Editing a minibinder against very short patch repair endonuclease

The binder covers a mostly helical surface of bacterial very short patch repair endonuclease, where charged and polar side chains lie among leucines and a phenylalanine. It is a 63-residue minibinder that lays two helices across this site. Every structure and outcome here is a computed prediction, and none rests on measurement.

Target sequence: MKTDVHSPETRSYNMSQIKGKNTKPELMVRKFLFSQGFRYRLHVKYLPGRPDIVLPKYKTVIFVHGCFWHGHEGCKYFVVPKTRTEWWLNKITDTQRRDDETLFNIKSLGYKVITVWTCELRGKKNERFIALKETIINK

Starting binder: SLLEEAERAFKKYKYYFKKFRKALKEYRSGGGNKEKVIYYYKKLMKARKRFRKKFRLFIKSKR

The two are predicted to dock like this:
Amino acid sequence: MKTDVHSPETRSYNMSQIKGKNTKPELMVRKFLFSQGFRYRLHVKYLPGRPDIVLPKYKTVIFVHGCFWHGHEGCKYFVVPKTRTEWWLNKITDTQRRDDETLFNIKSLGYKVITVWTCELRGKKNERFIALKETIINK
Amino acid sequence: SLLEEAERAFKKYKYYFKKFRKALKEYRSGGGNKEKVIYYYKKLMKARKRFRKKFRLFIKSKR
């Protein structure tokens, strides 16, 4: 039984939770896209913000955003902590600014941009996936 | 154009972002006041909302 030792697997898990790559919501979206026959590329570095998913055929990028970390306004899962509030506001507002800049830059390159919030995948995910497919295909 | 409107709104958003960050840094170091932080946070959120509205209009105009 492992204790406080940080194995390679433990470090990789911790980084995935912090970094936000290959998250459970990302995998859900990718599974749907694959099931629908879409071809996509992951974490493309030649585009601003390294979008989670890129569909070149449709000139479309998809971001899968955690509601808390990306400051999803109006969402019940976005509540700024009462402890260290200034620190959290600093982090969240910086993330929001970077997200907004990335969206603007990618759109300026002529791409369609779709944001999938993790709260949309907790309940009525089938409705969200239907809308996602329609947005990708609609020119 | 709707793109130019979104660009101007984004500039204003970035301006208040810088002001908010400066006010927050000063307050955290003991040299500022909470009222200034609250003021620029409200301005920042208003500017962000306006930018996202303009950006949304630009996106819709392409279809």
């Amino acid at each position: 039984m492992k204790t406080d030792v940080h194995s390679p697997e433990t470090r990789s898990y911790n980084m995935s939770q912090i970094k936000g790559k290959n998250t459970k919501p990302e995998l859900m979206v990718r599974k749907f896209l694959f099931s629908q026959g879409f071809r996509y590329r992951l974490h493309v570095k030649y585009l601003p913000g390294r979008p989670d998913i890129v569909l070149p055929k449709y000139k479309t990028v998809i971001f899968v955003h955690g509601c808390f970390w990306h400051g999803h306004e109006g969402c019940k899962y976005f509540v700024v902590p009462k402890t260290r509030t200034e620190w959290w506001l600093n982090k969240i507002t910086d993330t929001q600014r970077r997200d907004d800049e990335t969206l603007f830059n990618i759109k300026s390159l002529g791409y369609k941009v779709i944001t999938v919030w993790t709260c949309e995948l907790r309940g009525k995910k089938n409705e969200r996936f239907i809308a996602l497919k329609e947005t990708i295909i609609n020119k | 154009s709707l793109l130019e409107e979104a660009e101007r709104a984004f500039k204003k958003y970035k301006y208040y972002f810088k002001k908010f960050r400066k006010a927050l840094k000063e307050y955290r170091s003991g040299g500022g006041n909470k009222e200034k932080v609250i003021y620029y946070y409200k301005k920042l959120m208003k500017a962000r909302k306006r930018f996202r509205k303009k950006f949304r209009l630009f996106i819709k105009s392409k279809r």

Each mutant is made from and compared with the current lead, the best design so far. Residues belong to the binder unless identified as the target's.

Problem: Can one positive side chain replace another in helix 2, with R48K?

Solution: The edit is predicted to impair binding. R48 forms salt bridges with target E73 and D100 and rests against target Q96, whereas the mutant cannot be placed reliably. Lysine keeps the charge but probably lacks the reach and broad hydrogen-bonding head needed here.

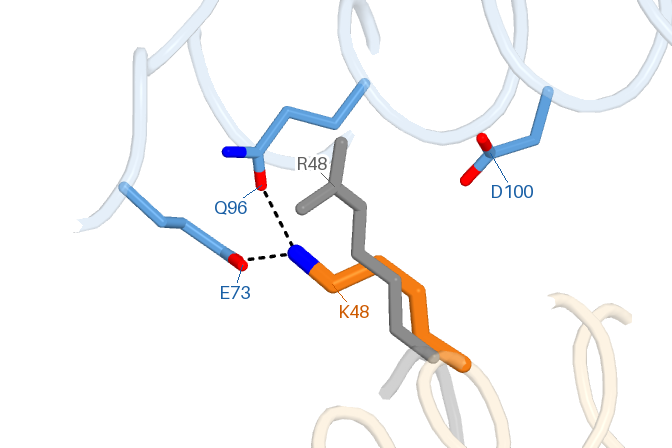
R48K beside target E73, Q96 and D100, with the old side chain gray, the new one orange and target residues blue. Only one of the repeated predictions is pictured each time, with dashes for its possible hydrogen bonds; the text follows the consensus of the predictions, so the two can differ.

Problem: How do two aromatic edits, M45W and R48Y, fare together?

Solution: They bring a predicted loss. M45 only grazes target E73, T93 and Q96, and the mutant's position is too uncertain to assign new contacts. Losing the arginine's salt bridges is a plausible cause, although the bulky tryptophan may contribute.

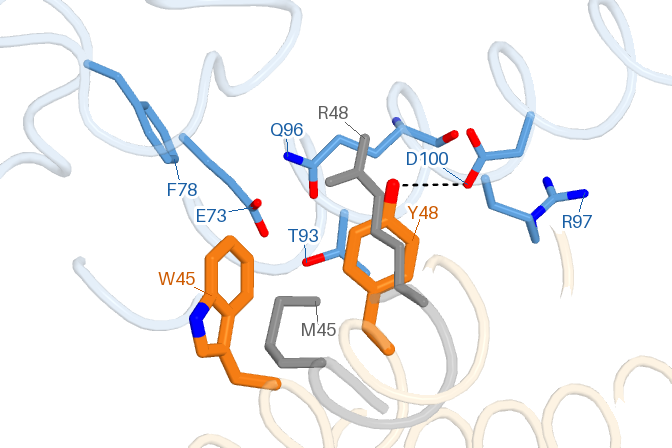
R48Y and M45W among target E73, F78, T93, Q96, R97 and D100.

Problem: What follows from L3F with L44G?

Solution: The modelled interaction gets weaker, so the starting design remains the current lead. L3 brushes target F104 and L44 sits against target T93, but no dependable arrangement emerges for the mutant. Glycine removes a packing side chain and may loosen helix 2, though neither edit is tested alone.

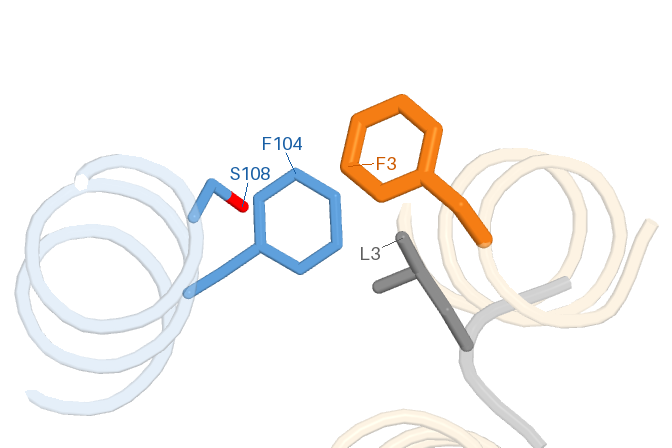
L3F near target F104 and S108.

Problem: What do I38N and F58W do in helix 2?

Solution: They give a large predicted gain, and both enter the current lead. F58 has no lasting contact, while W58 lies against target F104, K107 and S108. Position 38 has no regular partner before or after, so the larger ring is the likelier cause, though its effect is not isolated.

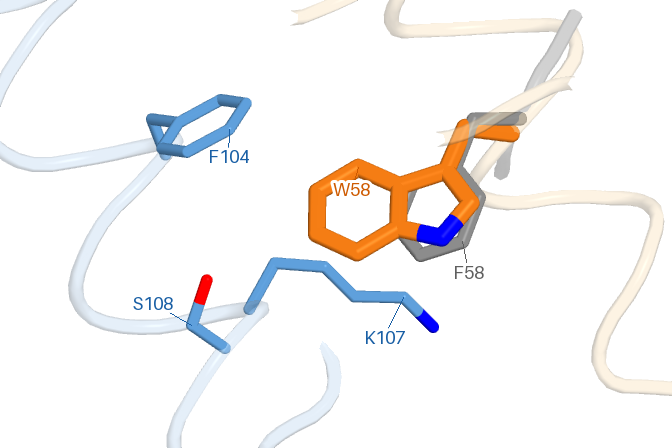
F58W with target F104, K107 and S108.

Problem: Does E7L, in helix 1, help or hurt?

Solution: It is expected to hurt and is dropped. Glutamate and leucine both touch target F104, so the contacts do not explain the difference.

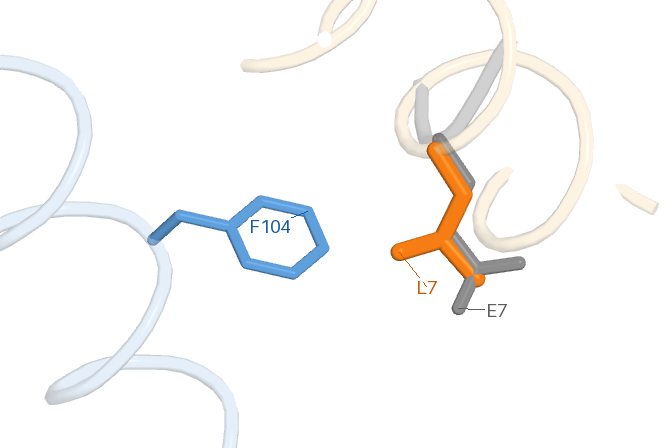
E7L next to target F104.

Problem: What happens when R28M accompanies W58Y?

Solution: The pair is predicted to destabilize the complex. M28 keeps the arginine's contact with target E86 and adds target W87, but Y58 loses the hold on target F104, K107 and S108. Like phenylalanine, tyrosine seems unable to cover the patch that tryptophan spans.

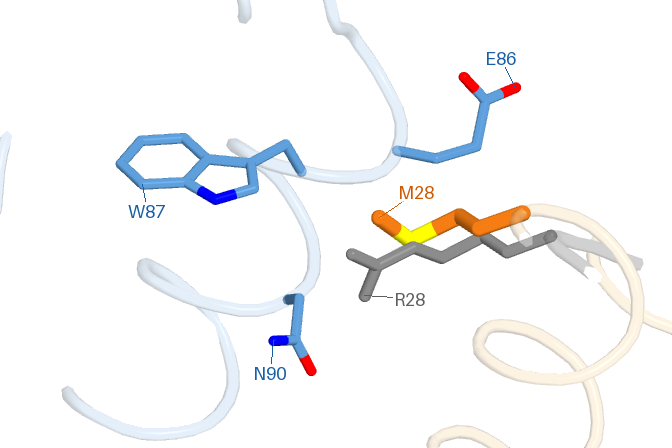
R28M alongside target E86, W87 and N90.

Problem: What comes of trading a ring for a branched side chain with F10I?

Solution: This edit is predicted to improve binding and is carried forward. F10 meets target D100 and E101, whereas I10 meets target E101 and F104. K14 gains packing and a salt bridge with target E101, although F55 loses touch with target F104. Isoleucine may suit the aromatic neighbour while leaving room for the charge pair.

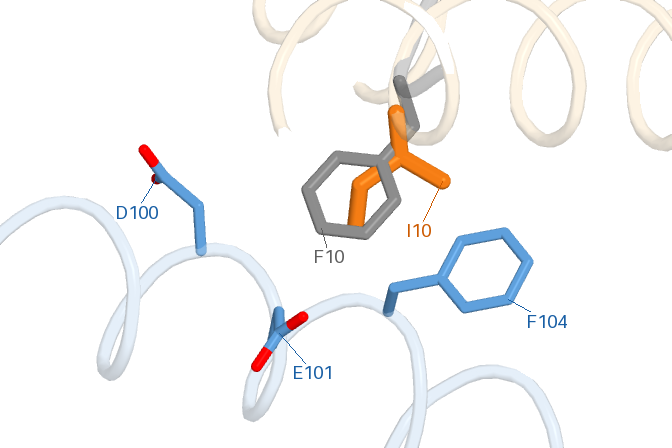
F10I with target D100, E101 and F104.

Problem: How does the current lead respond to L3E and F17L?

Solution: The predicted loss is large. Beforehand, L3 touches target F104 and F17 spreads over target T93, D94 and R97; afterwards, the binder has no trustworthy placement. A charge beside the target's phenylalanine and the removal of a broad ring could both be costly.

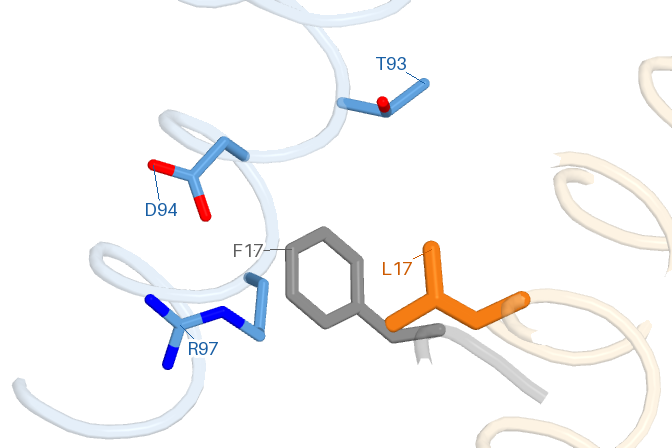
F17L facing target T93, D94 and R97.

Problem: And F17V on its own?

Solution: The modelled interaction gets much weaker. V17 retains target R97 but gives up target T93 and D94. Y41 and L44 also lose target T93, Y27 loses target E86, and R21 comes near the like charge of target R97. The phenylalanine appears to seat this whole stretch of the interface.

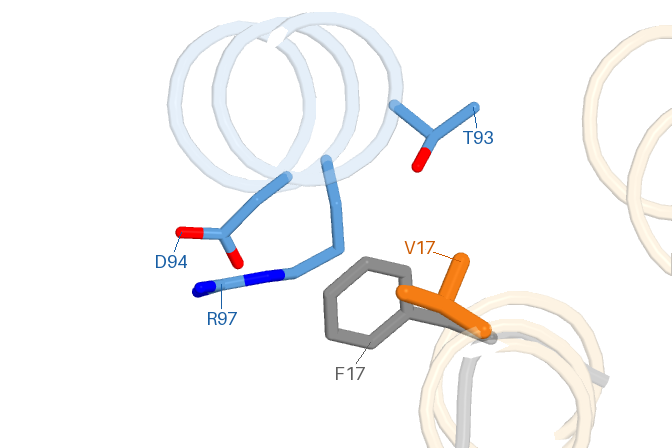
F17V facing target T93, D94 and R97.

Problem: What is the effect of Y13F together with F51L?

Solution: They are predicted to impair binding severely, leaving the mutant's contacts uncertain. Y13 lies against target R97 and D100 and hydrogen-bonds to target D100 and the backbone of target Q96 and R97. F51 covers target D100 and F104. The missing hydroxyl, the smaller side chain at 51, or both may be responsible.

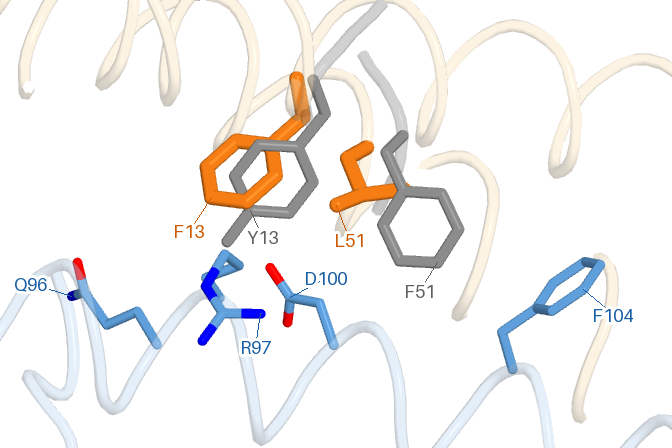
Y13F and F51L around target Q96, R97, D100 and F104.

Problem: Where do S29N and R63Q leave the design?

Solution: Predicted binding is essentially unchanged, and the current lead stays. Neither side chain at 29 engages the target consistently. At the binder's tip, R63 touches target K139 while Q63 only skims target K107, suggesting that little depends on this contact.

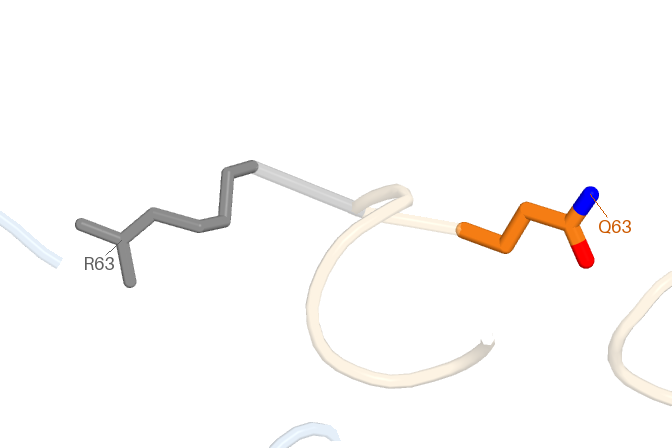
R63Q, with the old binder laid onto the new pose and no target residue near enough to draw.

Problem: How do I10N and F20L affect the complex?

Solution: They are expected to hurt. N10 exchanges packing against target E101 and F104 for a hydrogen bond to target R97, while position 20 still touches target T93. F55 regains target F104, but E7 loses it, and Y13 loses its bonds to the target backbone. The new polar contact apparently fails to repay these losses.

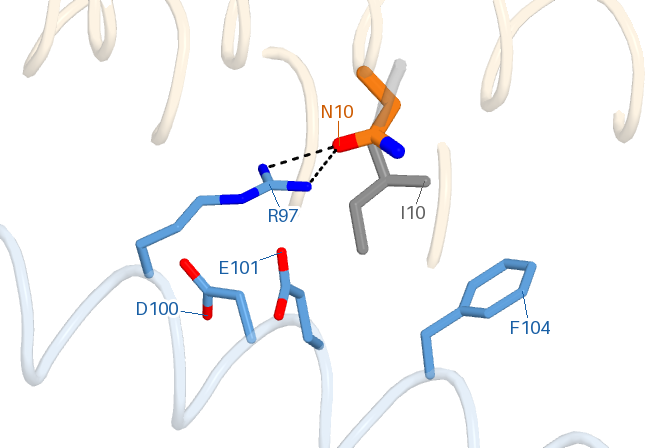
I10N amid target R97, D100, E101 and F104.

Problem: What about K14R combined with R48Y?

Solution: This mutant is predicted to destabilize the complex greatly, and its binding geometry is unresolved. In the current lead, K14 pairs with target E101, while R48 pairs with target D100 and touches target Q96. Every replacement of R48 has accompanied a loss, which points to that edit without clearing K14R.

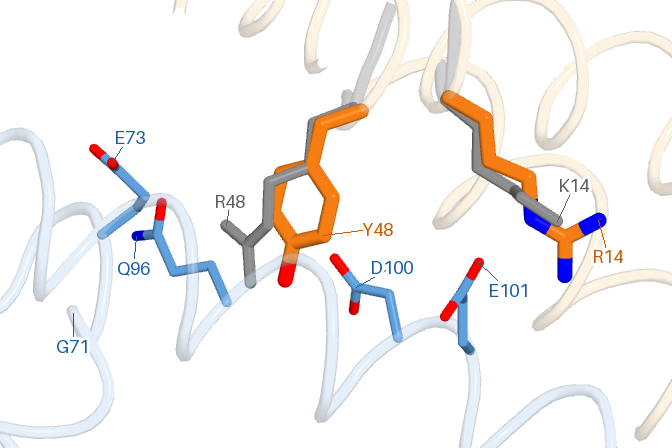
R48Y and K14R laid onto the earlier design's pose, near target G71, E73, Q96, D100 and E101.

Problem: What does L3F do when paired with F55Y?

Solution: The modelled interaction gets stronger, and both edits are kept. Position 3 still touches target F104, and position 55 still touches target L103 and K107, so the contacts offer no clear reason. Since L3F is tolerated here, L44G looks the likelier cause of their earlier joint loss.

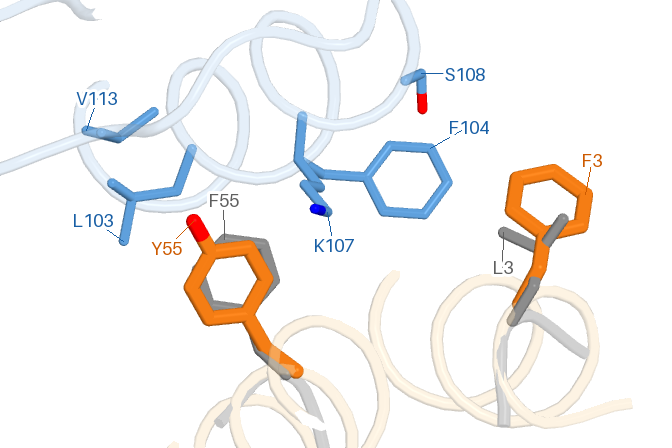
F55Y and L3F with target L103, F104, K107, S108 and V113.

Problem: What results from shortening two side chains with L24V and I59V?

Solution: The result is a predicted gain, and this mutant becomes the current lead. V24 keeps target N90 but releases target E86, and V59 keeps target K107. F20 now reaches target L89, while K14 loses its salt bridge with target E101. Smaller side chains may let the helices settle differently, but neither edit can be credited alone.

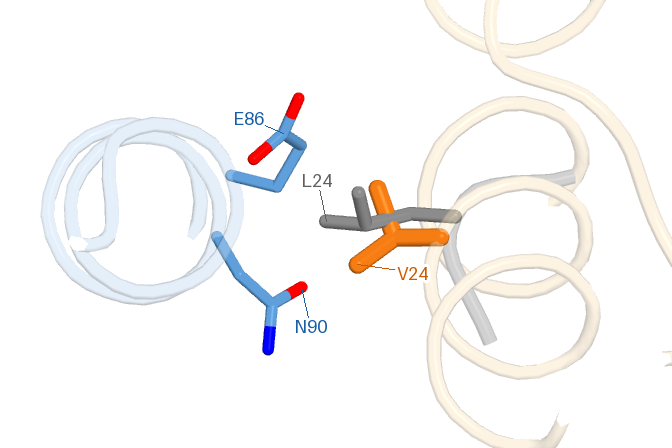
L24V beside target E86 and N90.

Problem: How do Y13R and R52Q fare?

Solution: They are expected to hurt badly, and no reliable complex emerges. Both original residues engage target D100, Y13 through a hydrogen bond and R52 through a salt bridge. Arginine at 13 probably cannot reproduce the tyrosine's fit and may repel target R97, while glutamine at 52 has no charge to offer.

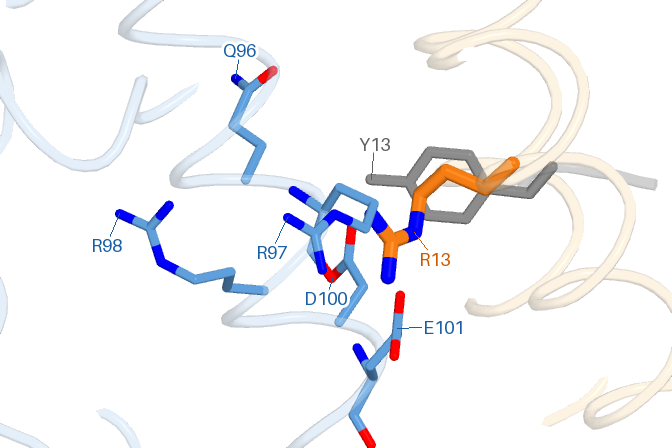
Y13R laid onto the earlier design's pose, near target Q96, R97, R98, D100 and E101.

The best design overall carries L3F, F10I, L24V, I38N, F55Y, F58W and I59V, and is predicted to bind far better than the start.

Final binder: SLFEEAERAIKKYKYYFKKFRKAVKEYRSGGGNKEKVNYYYKKLMKARKRFRKKYRLWVKSKR

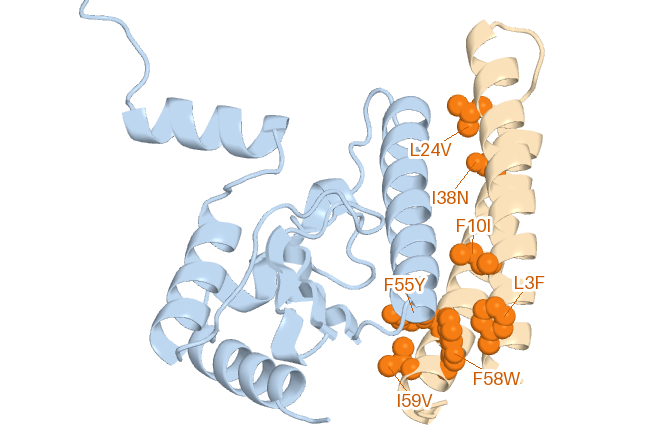
The whole final complex, with the target pale blue, the binder pale orange and side chains that differ from the start as orange spheres.

The predictions favor a binder that surrounds target D100 with a hydrogen-bonding tyrosine at 13, arginines at 48 and 52, and phenylalanine at 51. They also favor phenylalanine at 17 across target T93, D94 and R97. Single edits support F17 and R48, while the case for the others rests on paired edits and contacts.

Around target F104 and K107, the predictions favor hydrophobic cover, with isoleucine at 10 and probably tryptophan at 58. Aromatic side chains fit at 3 and 55, and valine suffices at 59, as it does at 24 near target N90. They argue against shrinking F17, replacing R48 even with lysine, or putting leucine at 7, and less directly against altering Y13, making position 10 polar, or placing glycine at 44.